# Tuning a minibinder against a putative restriction endonuclease domain

Target, a putative restriction endonuclease domain-containing protein from Streptomycetaceae: MDYARMRAIADELMAHAPEDVWATEISGDEIIMMMSPAKRHELIVYRLAKHLDRQLESADTDLIAHGGADVEDPESGIKRRPDVMVFPESALDSSGEALHPREVTAVVEVVSKSNPENDYAGKVRDYPAMGIPYYLIIDPRSGTGLVLSAPHETPEGRRYSTRREFTFGETVEFAGYEVATADFPTY

Starting binder, 66 residues long: MAKKLPGIPFSKDGNFSIIVRIDPKDPDSWLINVWVNGKLTAYELAIDDLFNGDDDDAVKEVEPEQ

Structure prediction before any mutation:
Amino acid sequence: MDYARMRAIADELMAHAPEDVWATEISGDEIIMMMSPAKRHELIVYRLAKHLDRQLESADTDLIAHGGADVEDPESGIKRRPDVMVFPESALDSSGEALHPREVTAVVEVVSKSNPENDYAGKVRDYPAMGIPYYLIIDPRSGTGLVLSAPHETPEGRRYSTRREFTFGETVEFAGYEVATADFPTY
Amino acid sequence: MAKKLPGIPFSKDGNFSIIVRIDPKDPDSWLINVWVNGKLTAYELAIDDLFNGDDDDAVKEVEPEQ
């Protein structure tokens, strides 16, 4: 099915969705209806975005760390709403609704309780397919995380070639910045 | 929200997610997978019936694909 039709259907599903559905995502022939996040999920998102944004403000850059926006790649058939994205502030000063992947340096996902395996597999494939350089996965179920980077072409598509695991309490390098995780709660 | 998804139980109790995709066995239908606390229930719904949300009998429960 072409992306424009998938997008129109996703928009219609969202218009009819219960109040607890706060976003839709698109990956190939799937539309994912995302639930409102749990409070501890929100707390991690808030703290992570704040830690990144403080470092970005002190660097000579126009990048911000921001949540609640979409990244859309019609050529790949993908629309995602990462919990946090790193991109130039100027990307928000334009018409339209979603960022293009070329504007996005990094994405962060905080794993939810509801369906973590589907979130992992699809997003691990989709973010490098869009060419996004850095992907941070934070898993509050186990107090662990994963930094993926360096997308490169393989026979099965574009994949991240670099992987670093960590546990909460570590300070981890992500996209050239340090992410403190000692103040992240578990579920 | 003007309408609810037809016939699919939606609850604030516990963790759930919903994935909607084209049914590979019937491209005129959606396959709708609903996880509630890790338990999967699958539904099938004609594509045109997504926009008729008042009919709770529009969805048909089916065997999950895996």

The binder's first strand pairs with a target strand through backbone hydrogen bonds to I31 and M33. On one side, the binder's second strand and helix meet a target helix carrying I9, E12, L13 and H16. On the other, its N-terminal loop reaches target P18, D20 and M35, and the start of its first strand lies by target S114 and N115. Every structure and outcome here is computed, and none is measured.

## The first strand and the N-terminal loop

The first variant carries S17K, replacing a strand serine that grazes target S114 and N115. Predicted affinity is essentially unchanged, so the starting design remains the running best. The lysine rests against target N115, apparently to little effect.

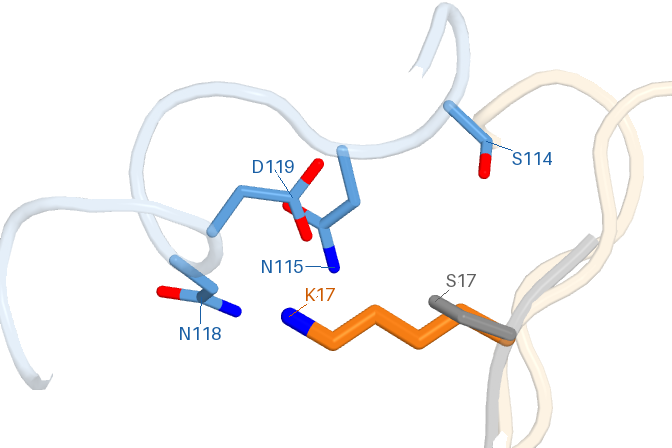
Binder S17K near target S114 and N115, with the old side chain in gray, the new one in orange and target residues in blue. Here and below, any dashes link polar atoms that lie close in one sampled model; the discussion ignores those that don't recur across predictions.

Next come A2R, L5H and S17N together. In the binder's loop, A2 has no stable partner and L5 touches target M33, while S17 sits by target S114 and N115. The modelled interaction gets weaker, and the variant is dropped. It has no reliable bound arrangement, so contacts cannot explain the loss.

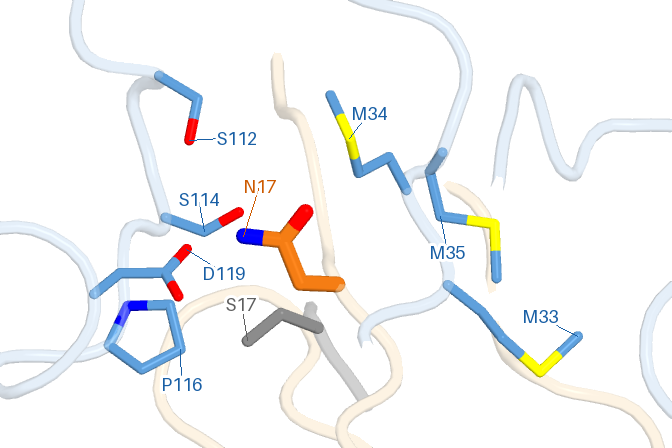
Binder S17N with target M33, M35 and S114.

Another variant combines F10S, F16V and S17K. Loop residue F10 lies against target P18, V21 and M35, strand residue F16 also meets M35, and S17 skims target S114 and N115. Predicted affinity is far higher, and all three substitutions enter the running best.

S10 only brushes target D20 and M35, but its neighbour S11 gains a backbone hydrogen bond to D20. V16 keeps the M35 contact and bonds through its backbone to target S114, while K17 forms a salt bridge with target E117. Since S17K alone made little difference, shedding aromatic bulk may be what lets this segment settle.

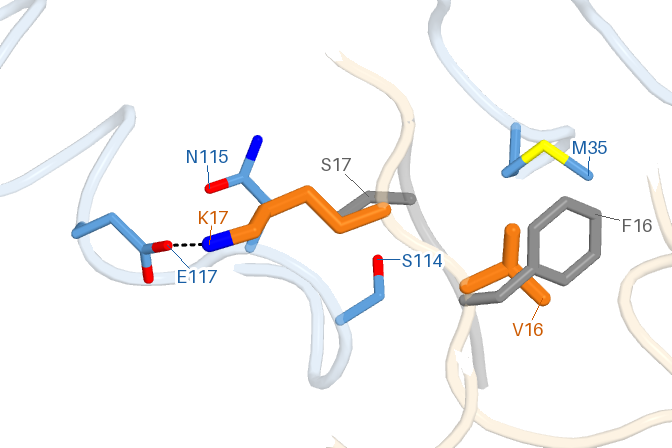
Binder S17K and F16V with target M35, S114, N115 and E117.

S10F puts phenylalanine back in place of the serine lightly touching target D20 and M35. This is predicted to diminish binding, so S10 stays. The ring meets target P18, but binder I8 loses its contact there and S11 loses its hydrogen bonds to target D20. The serine therefore contributes in this background, probably by letting its neighbours engage.

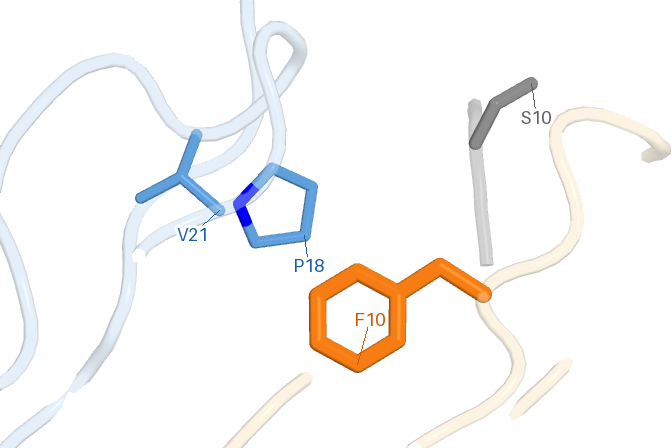
Binder S10F near target P18 and V21, with the previous binder overlaid on the new pose.

## Along the target helix

W30L alters a second-strand tryptophan that contacts target M1, M6 and I9. The modelled interaction gets stronger, and L30 is carried forward. Leucine keeps the I9 contact, while binder I22 now reaches target M6 and I9. A smaller hydrophobic side chain seems to let its neighbour fit against the helix.

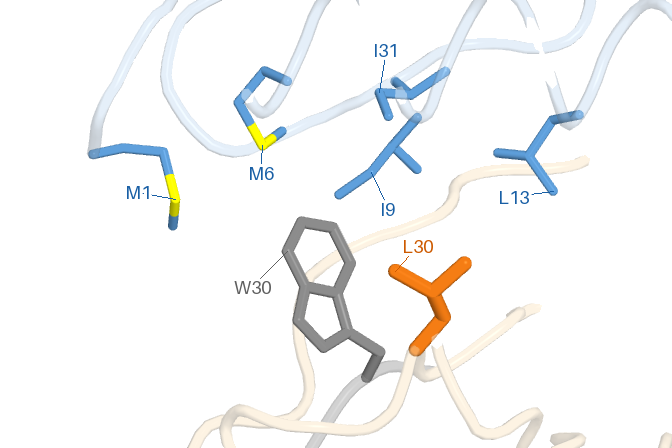
Binder W30L among target M1, M6, I9, L13 and I31.

D54V replaces a loop aspartate with no lasting target contact. Predicted affinity is higher, and V54 joins the running best. The valine lies against target H16, binder L50 gains a backbone hydrogen bond to that histidine, and binder A2 meets target A15. A nonpolar side chain probably covers the histidine ring more readily than a carboxylate, which is costly to strip of water.

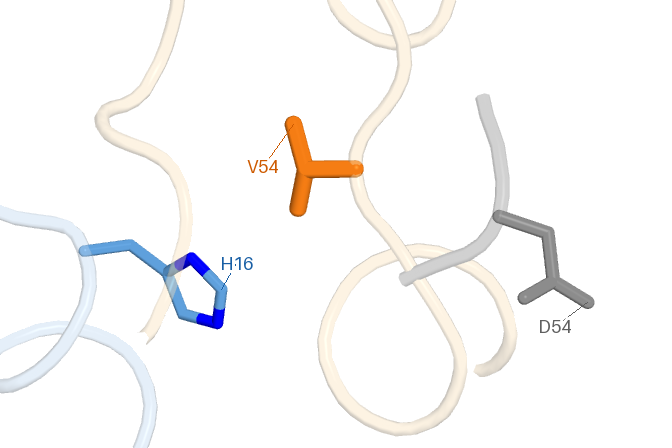
Binder D54V beside target H16, with the previous binder overlaid on the new pose.

A2M, I47L and L50S arrive together. A2 touches target A15 and H16. In the binder's helix, I47 grazes target R5 and I9, and L50 nestles against target E12, L13 and H16. The combination is predicted to diminish binding and is set aside.

M2 retains only H16, L47 behaves much like isoleucine, and S50 loses steady contact altogether. Removing leucine's nonpolar surface is the likeliest cause, though this variant does not isolate it.

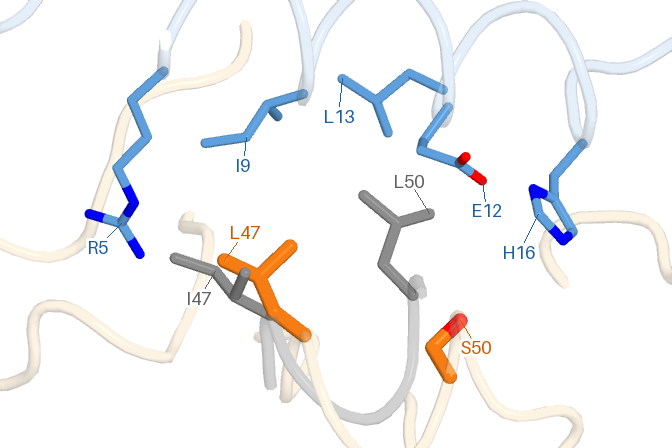
Binder L50S and I47L with target R5, I9, E12, L13 and H16.

## The target helix and the loop that follows it

The next variant carries K4M, L5Q and L30D. K4 hydrogen-bonds to the backbone of target A17, L5 touches target H16 and pairs with its backbone, and L30 contacts target I9 and L13. Predicted affinity is far lower, and the running best stands.

The binder shifts, with M4 and Q5 disengaged and D30 only skimming target R5. A charge facing I9 and L13 is plausibly costly, but the loop substitutions may share the blame.

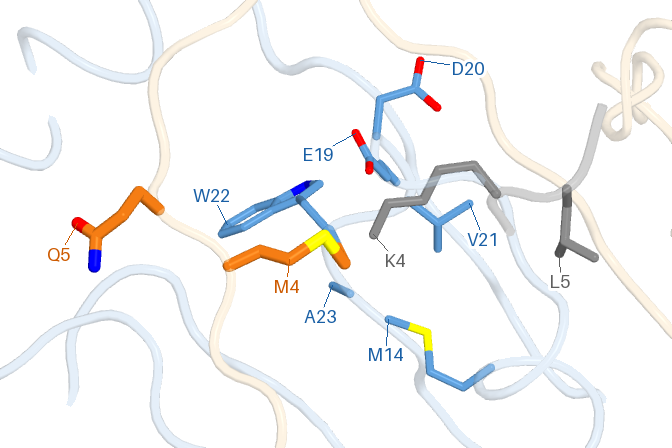
Binder K4M and L5Q with target M14, E19, D20 and W22, the previous binder overlaid on the new pose.

K4E, N15D and L50A change the lysine bonded to target A17, a loop asparagine against target S114, and the leucine on target E12, L13 and H16. The modelled interaction weakens, so none is kept.

E4 touches target P18 and bonds to the backbone of target E19, but also sits near that residue's negative charge. D15 still meets S114, and A50 keeps only its backbone bond to H16. Charge repulsion, lost packing or both could account for the result.

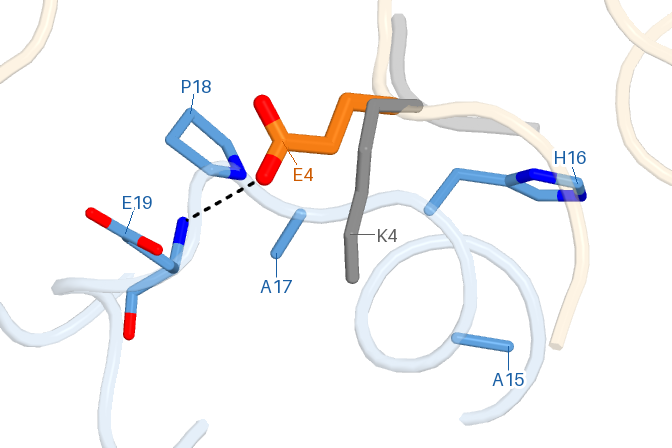
Binder K4E alongside target A15 through E19.

L50F alone changes that same leucine on target E12, L13 and H16. Predicted affinity is lower, and L50 remains. The ring touches target I9, E12 and L13 but gives up H16, backbone bond included, and binder A2 leaves target A15 and H16. Together with the serine and alanine variants, this suggests that leucine's size and shape matter, beyond hydrophobicity alone.

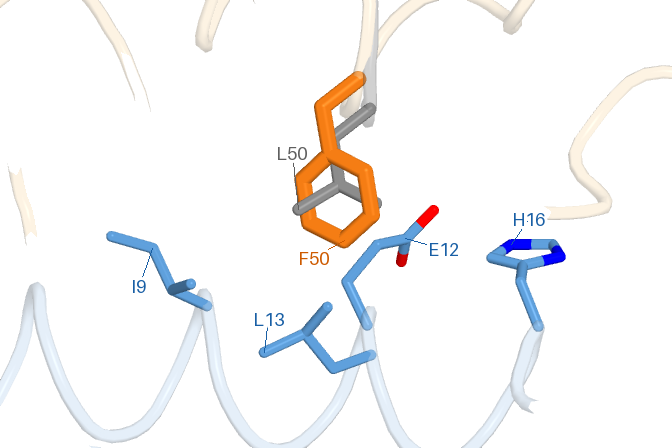
Binder L50F with target I9, E12, L13 and H16.

## The N-terminal loop and the paired strands

K4P, I8K and V16A are tried together. K4 bonds to target A17, loop residue I8 brushes target P18, and V16 rests on target M35. The trio is predicted to diminish binding and is not retained.

Proline cannot donate a hydrogen bond and only grazes target H16 and A17. K8 finds no stable partner, and A16 keeps its backbone bond to target S114 but loses M35. Any of these losses could contribute.

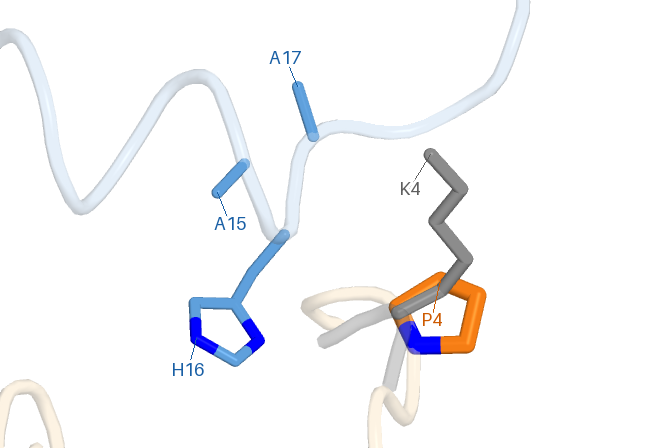
Binder K4P near target A15, H16 and A17.

Another variant joins I8W, S11R and R21K. I8 lightly touches target P18, S11 hydrogen-bonds to target D20, and first-strand R21 lies against target D29 and E30, forming a salt bridge with the latter. Predicted affinity hardly moves, leaving the running best in place.

W8 covers target P18 and M33, and R11 adds bonds to target S36 while keeping the backbone bond to D20. K21 loses the salt bridge. Gains and losses may cancel, or each may be small.

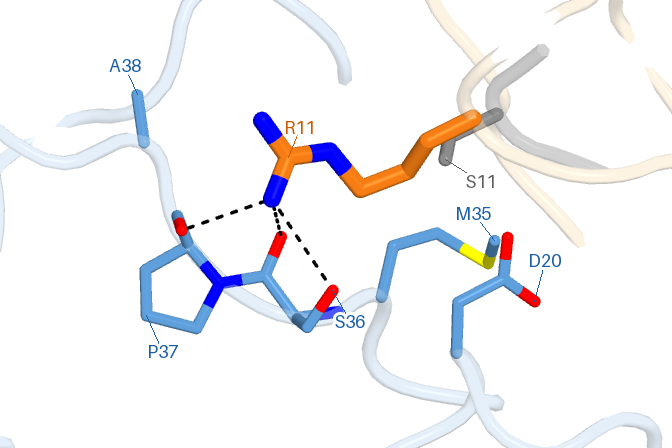
Binder S11R with target D20, M35, S36 and P37.

## The helix face and its rim

K3S, I22E and L30I come next. The backbone of loop residue K3 bonds to target H16, first-strand I22 contacts target M6 and I9, and L30 meets target I9 and L13. The modelled interaction is about as strong as before, and the variant is not adopted.

S3 preserves the backbone bond, I30 keeps leucine's partners, and E22 touches target M1 instead. The first two changes conserve their contacts, while the tolerance for glutamate has no clear explanation.

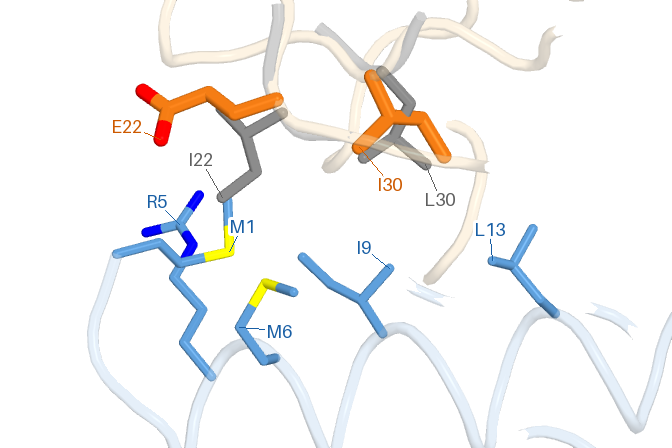
Binder I22E and L30I with target M1, M6, I9 and L13.

L30F places an aromatic ring where leucine meets target I9 and L13. Predicted affinity is lower, so L30 stays. F30 touches only I9, and binder I22 trades target M6 and I9 for M1. Like tryptophan, phenylalanine appears too bulky for both binder residues to sit well against the helix.

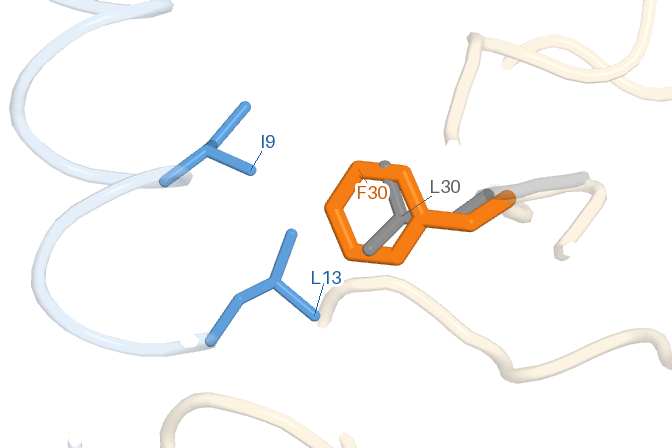
Binder L30F beside target I9 and L13.

A2P replaces the alanine touching target A15 and H16. Predicted binding holds steady, and the running best keeps A2. Proline retains only H16, suggesting that the A15 contact matters little.

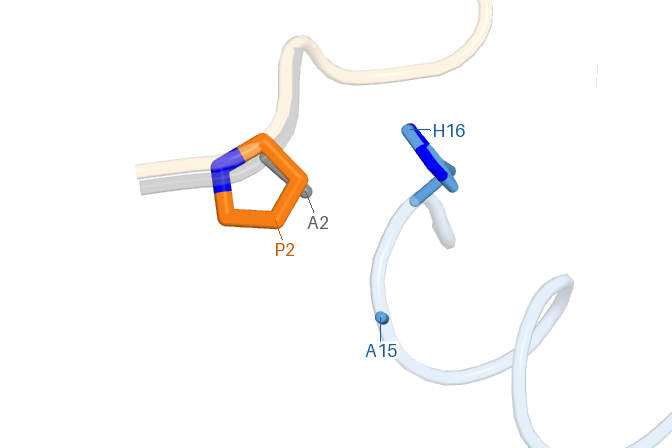
Binder A2P beside target A15 and H16.

## The interface as a whole

The best design overall carries F10S, F16V, S17K, W30L and D54V. Its predicted affinity is far higher than that of the start, and its interface is modelled with confidence.

Final sequence: MAKKLPGIPSSKDGNVKIIVRIDPKDPDSLLINVWVNGKLTAYELAIDDLFNGVDDDAVKEVEPEQ

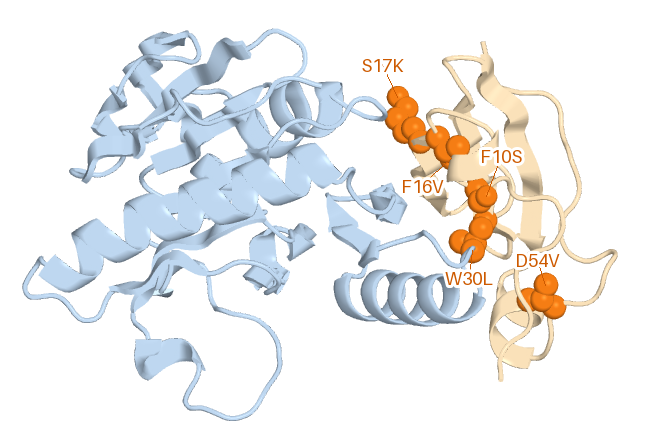
The final complex, with the target in pale blue, the binder in pale orange and side chains that differ from the start as orange spheres.

The predictions favor a binder that pairs strands with the target, with I18 and V20 bonding to the backbones of target M33 and I31. Nearby, they favor serine over phenylalanine at binder position 10, with S11 bonded to target D20. V16 on target M35 and K17 by target E117 belong to the preferred combination, though neither is shown to help alone.

Against the target helix, they favor aliphatic side chains of moderate size: leucine, or perhaps isoleucine, at binder position 30 for target I9 and L13, leucine at 50 for E12, L13 and H16, and valine at 54 for H16. Binder F51 adds cover over target A8, I9 and E12, while binder residues 3 to 5 hydrogen-bond to target H16 and A17.

The clearest things to avoid are the aromatic residues tried at binder positions 10, 30 and 50. Less certainly, because the evidence comes from combined substitutions, the predictions also disfavor a negative charge at 30, a small residue at 50, and replacing K4 or L5.